# Shaping a nanobody against a SufE family protein

An arginine sat in a surface loop of the target, a SufE family protein from Proteiniphilum sp., within reach of both polar and hydrophobic side chains of the starting nanobody. Arginine can accept either kind of partner, since its charged tip forms salt bridges and hydrogen bonds while its carbon stem offers a surface for packing. Every structure and outcome described here reflects how a predictive model saw the interface, and none was measured in a laboratory.

Target sequence: MTLKDYQDLFVDEFALFDQWSDKYNLLIEYADSSPRRLTQDLLRHRISNCLSRTYFRAENIDGMISIEGWSNSSIMHGLIVYIKKMFHNIPVQDLREVPIDFHVRSGLVDHVTPFRKAAILEIIERINVLLENKT

Starting nanobody: EVQLLESGGGLVQPGGSLRLSCAASGRTSGIVNSAWFRQAPGKERELVSEINYRGSTLYADSVKGRFTISRDNSKNTLYLQMNSLKPEDTAVYYCNALVLFGLFIYEYWGQGTLVTVSS

Co-folded model of the target and the binder:
Amino acid sequence: MTLKDYQDLFVDEFALFDQWSDKYNLLIEYADSSPRRLTQDLLRHRISNCLSRTYFRAENIDGMISIEGWSNSSIMHGLIVYIKKMFHNIPVQDLREVPIDFHVRSGLVDHVTPFRKAAILEIIERINVLLENKT
Amino acid sequence: EVQLLESGGGLVQPGGSLRLSCAASGRTSGIVNSAWFRQAPGKERELVSEINYRGSTLYADSVKGRFTISRDNSKNTLYLQMNSLKPEDTAVYYCNALVLFGLFIYEYWGQGTLVTVSS
């Protein structure tokens, strides 16, 4: 599964539902799909927006994208779980050829509150800056 | 296990002040982050303020300059000083703590205290 395939899958899964409440339930199901683990080292990686308590870290480890994150919002945590799966074992170089756009193509960032939109965009930016060799 | 008990909520007029308290009991030595959240009728629960184990604080934009979070570690008590209160601050206020136990951090919530700002 490629980065493009995972983004297309997210968009397609969101499109299966007409109601935004059902789309949010999909994200909540992702949040519930695994234990919601928070470790001490993640605490220094807070997303700066204040609607929820959210931590997110993206790193380049040996040329591969490594993602950890946690939120006390089930919607935000579900999104983080999907992002972690989407980028699992993806080379940083793939970001040059495949832009991250699932959050726009799905309509998610146009529907959520301004604070949640800002948090999502901050998460995406932390991934995108890996191409610039910045952490 | 950590138990959190809020107090200090009530009815206050616009422009007034309240001080909320949250007493922590149980295994409190592992608390690494403490926070206040609030939930107004029909809205999502939102972060108001937090303080980490190093004393660094964060405030929601809507409360900056009016609210002050503080902690008394000798009493295991978290405070929220709320000044210049507005009707928009009306909500149930919840105490929240992150507690390190072994390798993992666990989140605990209080039952909440109601703050009503109205004339």

Residues are numbered sequentially along each chain, without an antibody numbering scheme. The arginine was target R53, contacted by binder N33 in CDR1, E50 in CDR2, and N96, L98 and E107 in CDR3. CDR3 also ran along the target from R37 to L43, where a loop leads into a helix, and the framework met target L51, N72 and R116. Each variant was built on the best design so far, called the parent, and compared with it.

## CDR1 and the CDR3 tip

The first variant carried N33D+L100A+F104D. In the parent, N33 hydrogen-bonded to target R53, L100 grazed target Q40, and F104 lay against target R37 and T39. Predicted affinity rose sharply, and this variant became the parent. D33 formed a salt bridge with R53 and D104 with R37, while the backbones of binder G102 and L103 gained hydrogen bonds to Q40. Pairing acids with arginines probably helped, and the smaller A100 may have let the loop settle, but their shares could not be separated.

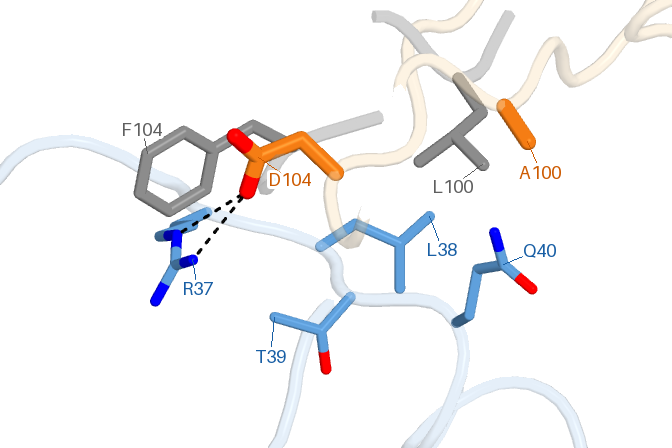
F104D and L100A are shown by target R37, L38, T39 and Q40, with old side chains gray, new ones orange and target residues blue. Only one of the repeated predictions is pictured each time, with dashes for its possible hydrogen bonds; the text follows the consensus of the predictions, so the two can differ.

D33E+F101A+D104F lengthened the acid paired with target R53, trimmed a phenylalanine with no lasting contact, and replaced the acid paired with target R37. This was a poorer predicted binder. E33 kept its salt bridge and added a hydrogen bond to target Y55, while F104 went back to resting on R37 and T39. The lost charge pair at R37 was a plausible cause.

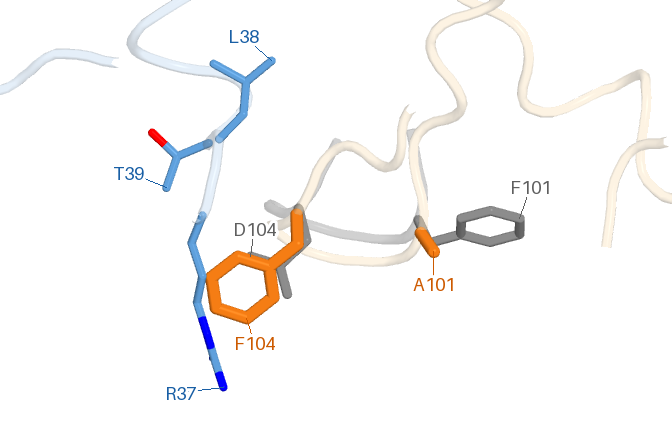
D104F and F101A are shown with target R37, L38 and T39.

## Around target R53

In D33Y+E50L+L98P, the outgoing residues were D33, paired with target R53; E50, paired with target R46 and R53; and L98, nestled against target L38, R53 and Y55. Predicted affinity fell steeply, and the nanobody could not be placed reliably. Both the removal of acids and the backbone constraint of proline could have contributed.

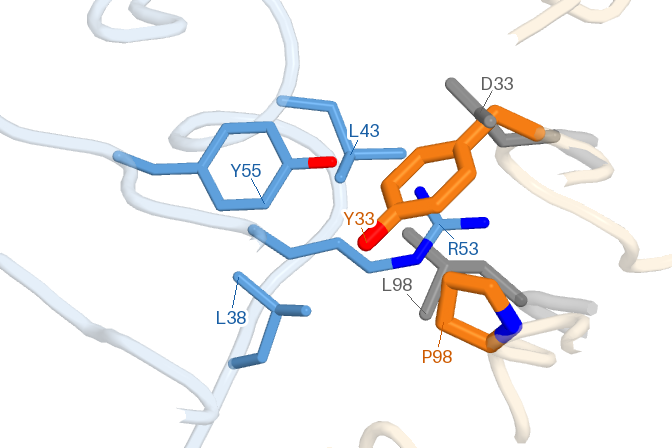
D33Y and L98P are overlaid on the parent's pose near target L38, R53 and Y55.

L98G alone removed the side chain that touched target L38, R53 and Y55. It was predicted to impair binding severely, and no dependable arrangement of the complex emerged. Here the effect belonged to one position. Leucine probably filled a hydrophobic space beside the arginine, which glycine would leave empty while also loosening the loop.

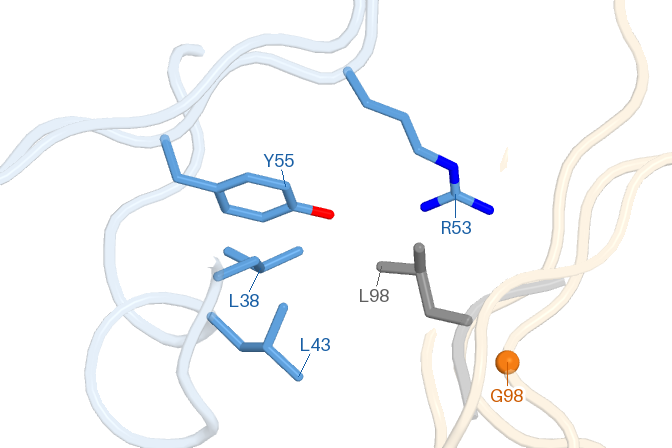
L98G is superimposed on the parent's pose with target L38, L43, R53 and Y55.

S34Y+N96Y+G102T enlarged S34, which brushed target R53, N96, which hydrogen-bonded to it, and G102, whose backbone bonded to target Q40. The result was a much poorer predicted binder with an uncertain position on the target. The tyrosines may have crowded R53, or threonine may have strained the CDR3 tip.

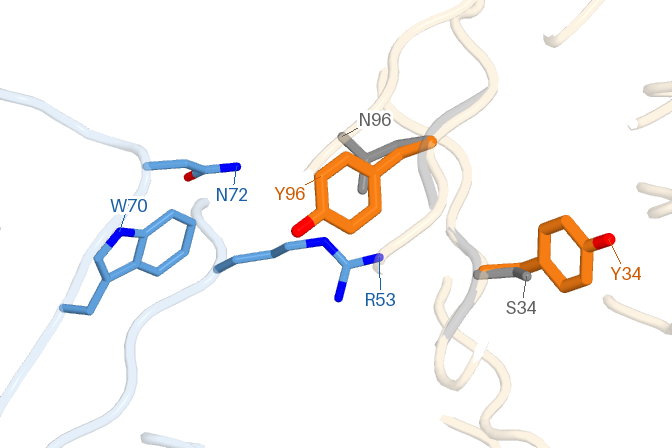
N96Y and S34Y are laid onto the parent's pose by target R53, W70 and N72.

S34F+A35D+N96D changed two binder residues in marginal contact with target R53, along with its hydrogen-bond partner N96. Predicted affinity dropped a long way. D35 and D96 both formed salt bridges with R53, but F34 hardly engaged it, and framework F37 lost its packing there. With acids already surrounding the arginine, more may have brought mutual repulsion and a cost for burying charge. New salt bridges did not guarantee a better design.

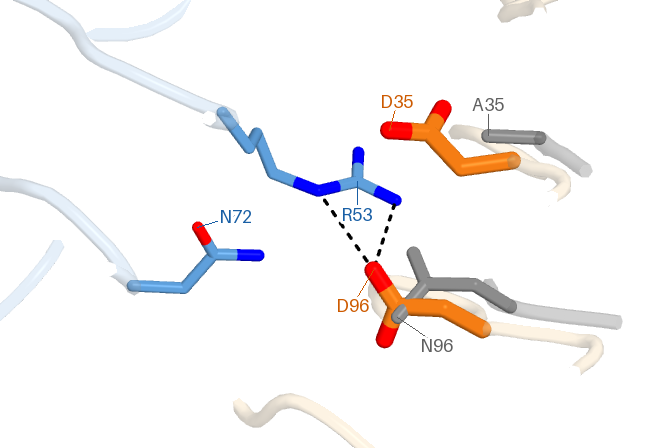
N96D and A35D appear beside target R53 and N72.

D33E+L98I+I105M kept the chemical class of each residue. D33 had paired with target R53, L98 had touched target L38, R53 and Y55, and I105 had bonded backbone to backbone with L38 while contacting L38, T39, Q40 and L43. The combination was predicted to diminish binding greatly. No trustworthy pose remained to explain why, though the result suggested that shape mattered as well as chemistry.

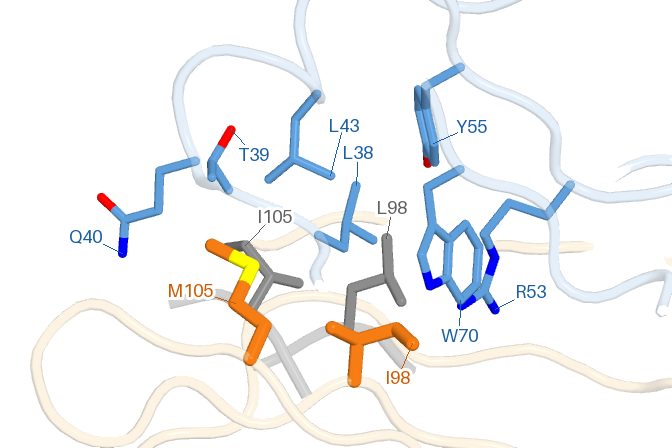
I105M and L98I are drawn among target L38, Q40, L43, R53 and Y55.

D33E+E50G+I105L again lengthened the partner of target R53, removed the acid spanning target R46 and R53, and moved the branch of the side chain facing target L38 and L43. Predicted affinity fell. G50 had no stable contact and binder F37 no longer leaned on R53, whereas L105 preserved the contacts of isoleucine. E33 reached both arginines and target Y55, perhaps partly covering for the missing E50.

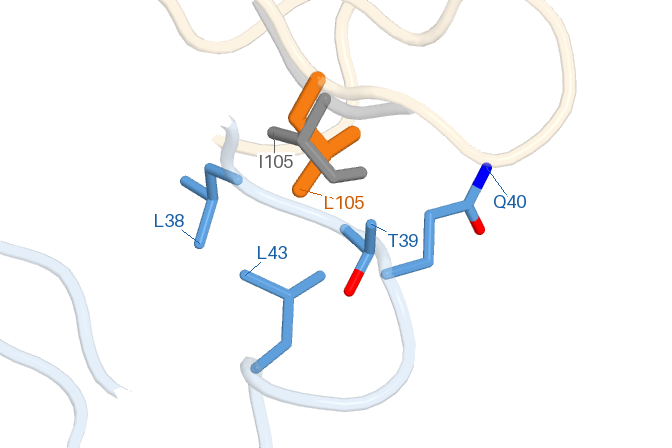
I105L is shown against target L38, T39, Q40 and L43.

D33Y+E50Q+L98E neutralized the acids facing target R53 and R46, and put a charge where leucine had met target L38, R53 and Y55. This variant was a far poorer predicted binder, without a credible docked structure. An acid at this largely hydrophobic position was apparently no replacement for the original arrangement.

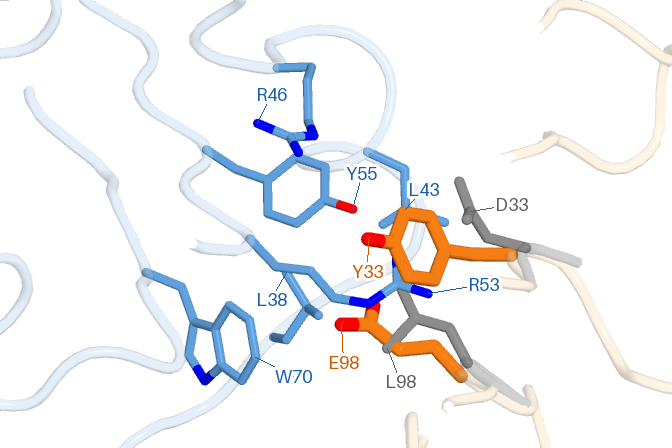
L98E and D33Y are overlaid on the parent's pose with target L38, R46, R53 and Y55.

## Between target R53 and N72

Next came E50D+L103V+E107N. Binder E50 had bridged target R46 and R53, L103 had shared a backbone hydrogen bond with target Q40, and E107 had paired with R53 while hydrogen-bonding to target N72. Predicted affinity fell heavily. D50 and V103 retained those bonds, but N107 only rested on target W70. Elsewhere, binder S34 gained a backbone hydrogen bond to R53 and F37 touched N72, while binder E46 lost contact with target L51. Losing the polar links of E107 seemed the likeliest cause.

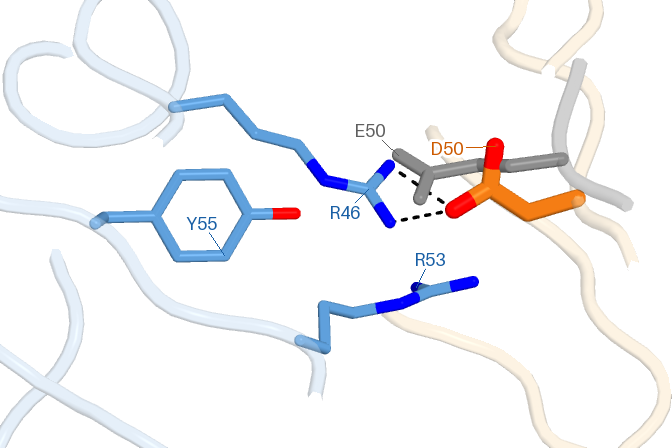
E50D appears with target R46, R53 and Y55.

L58P+A100F+E107I replaced L58, which had no persistent contact, A100, which skimmed target Q40, and E107, the link between target R53 and N72. It was predicted to impair binding strongly, and the pose became unreliable. Isoleucine cannot make the polar bonds of glutamate, although the proline or the bulky phenylalanine could also have been responsible.

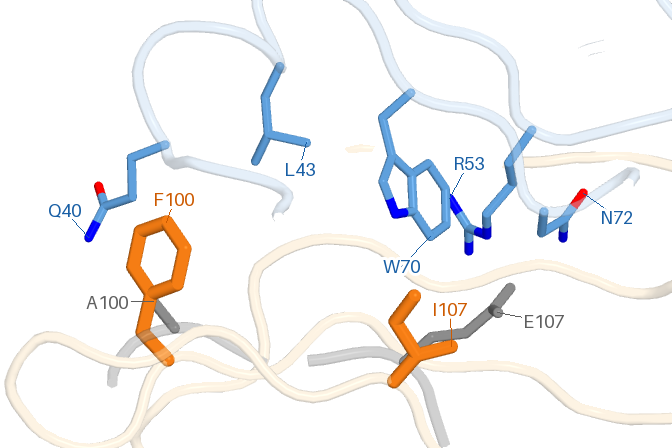
E107I and A100F are placed on the parent's pose near target Q40, R53, W70 and N72.

## Along target L38 to L43

I105V shortened by one carbon the side chain lying against target L38, T39, Q40 and L43. Predicted affinity rose, and the variant became the parent. V105 kept the same neighbors and the backbone hydrogen bond to L38, so the contacts did not explain the gain. Valine may simply have fitted more easily.

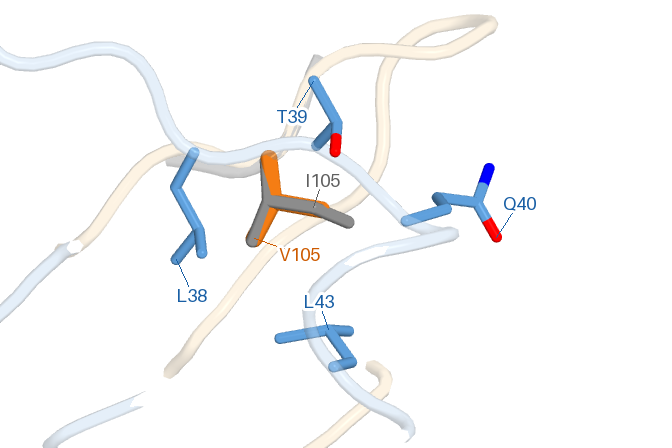
I105V is drawn beside target L38, T39, Q40 and L43.

L98I+L103V+V105I altered L98, now touching target L38 and R53, and L103, backbone-bonded to target Q40, and restored isoleucine against target L38 and L43. This was a much poorer predicted binder, and its placement was uncertain. The reversal at 105 presumably cost something, and branching close to the backbone may have fitted badly at 98.

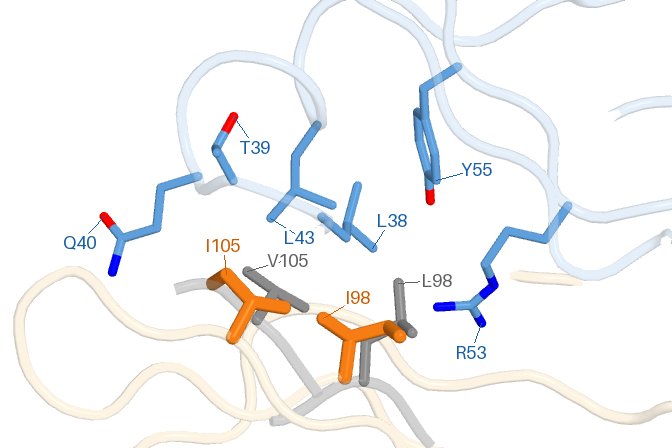
V105I and L98I are shown with target L38, Q40, L43, R53 and Y55.

V32T+L103W+V105P changed V32, at the fringe of target L43, and the residues whose backbones paired with those of target Q40 and L38. Predicted affinity plunged, with no convincing model of the complex. Proline lacks an amide hydrogen and restricts the backbone, so it may have disrupted the pairing with L38.

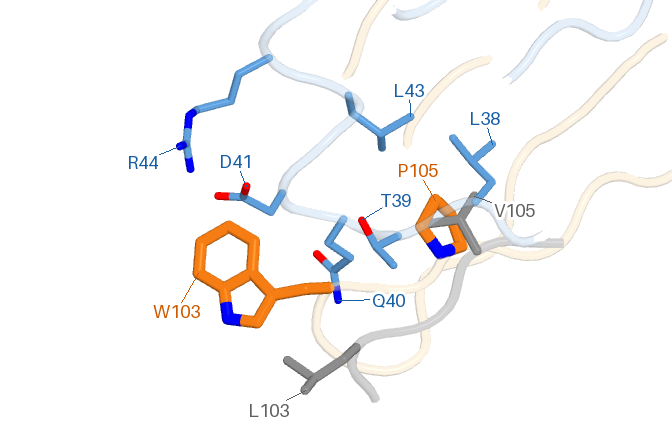
V105P and L103W are superimposed on the parent's pose along target L38, T39, Q40 and L43.

S34Y+E50Q+V105F put rings in place of S34, which grazed target R53, and V105, which sat against target L38 and L43. It also took the charge from E50, the partner of target R46 and R53. These substitutions were predicted to diminish binding drastically, leaving no reliable pose. Crowding and lost salt bridges were both reasonable explanations.

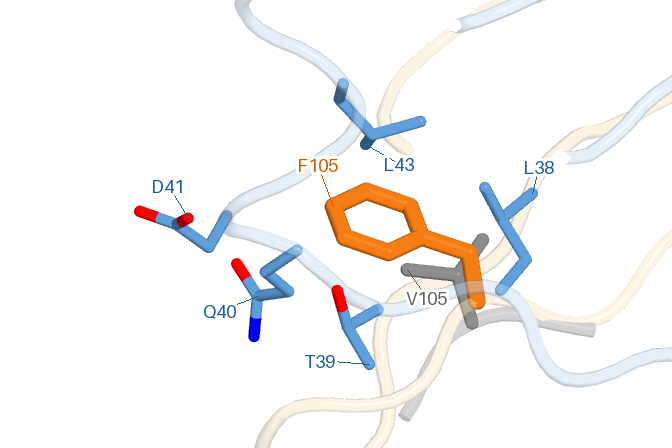
V105F is laid onto the parent's pose by target L38, T39, Q40 and L43.

A100E alone replaced the alanine resting on target Q40. Predicted affinity declined. E100 still touched Q40 and added a hydrogen bond to it, but the backbone bond from binder G102 to Q40 disappeared. The glutamate seemed to have traded a well-placed backbone interaction for a less useful one from a flexible side chain.

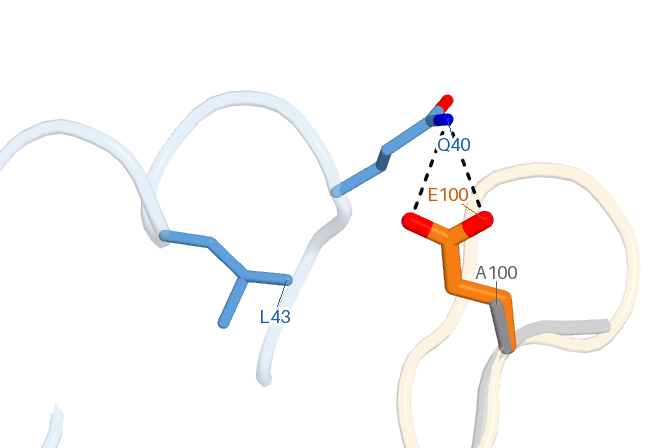
A100E appears next to target Q40 and L43.

## The center and rim of the site

D33I+L98I+G102S replaced the acid paired with target R53, the leucine against target L38 and R53, and the glycine bonded to target Q40. The variant was a far poorer predicted binder. S102 preserved the backbone bond, but I33 touched target L43 instead of pairing with R53, and I98 lost contact with L38. The missing salt bridge and reduced packing probably both mattered.

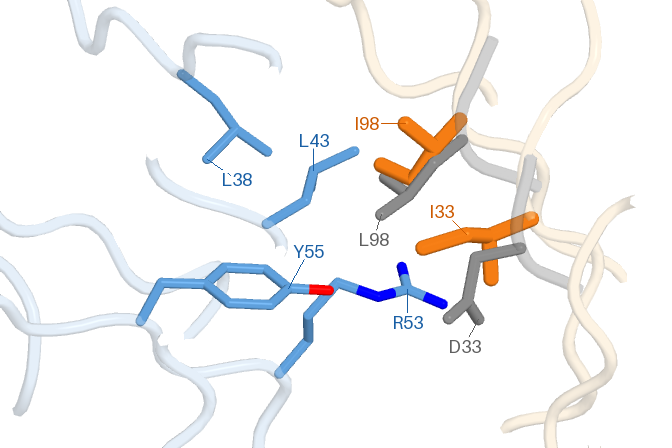
L98I and D33I are drawn with target L38, L43, R53 and Y55.

Y53K+L58R+L103I changed the binder's own Y53, which had no consistent contact, L58, which just reached target R46, and L103, backbone-bonded to target Q40. It was predicted to improve binding, and all three substitutions were kept. K53 remained unengaged, I103 retained the backbone bond, and R58 lay against target R46 and S48. That added packing may have outweighed the repulsion between neighboring arginines, but no variant tested it alone.

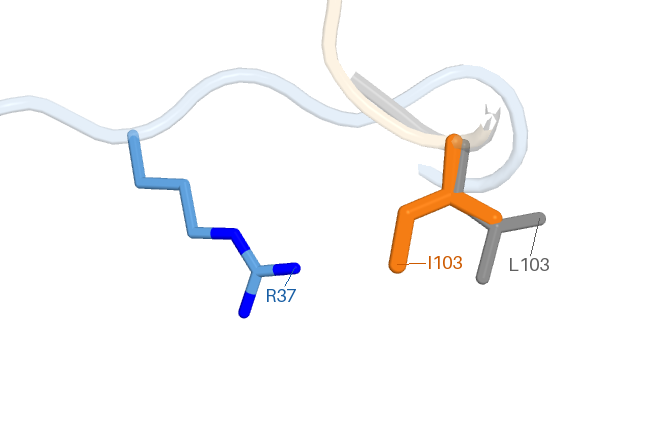
L103I is shown near target R37.

## The whole interface

The best design carried N33D+Y53K+L58R+L100A+L103I+F104D+I105V. It was a far better predicted binder than the starting nanobody, and its interface was modelled with confidence.

Final nanobody: EVQLLESGGGLVQPGGSLRLSCAASGRTSGIVDSAWFRQAPGKERELVSEINKRGSTRYADSVKGRFTISRDNSKNTLYLQMNSLKPEDTAVYYCNALVAFGIDVYEYWGQGTLVTVSS

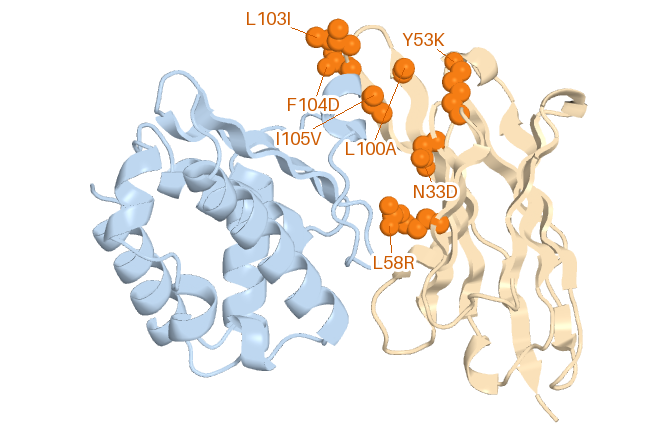
The final complex is shown with the target pale blue, the binder pale orange and side chains that differ from the start as orange spheres.

The predictions favored a binder that met the target's arginines with well-placed acids: D33 and E107 at R53, E50 between R46 and R53, and D104 at R37. Beside these, they favored small or neutral residues at binder positions 34, 35 and 96. Most of these preferences were inferred from combined substitutions. Single substitutions supported leucine over glycine at 98, valine over isoleucine at 105, and alanine over glutamate at 100.

The favored interface also kept backbone hydrogen bonds from binder 102 and 103 to target Q40, and from 105 to target L38, and it accommodated arginine at binder 58. Framework E44 paired with target R116 and L47 bonded to target L51, though neither was varied. The predictions argued against designs that stripped acids from around target R53, crowded it with aromatic rings or further acids, replaced binder L98, or put proline into the contacting stretches of CDR3.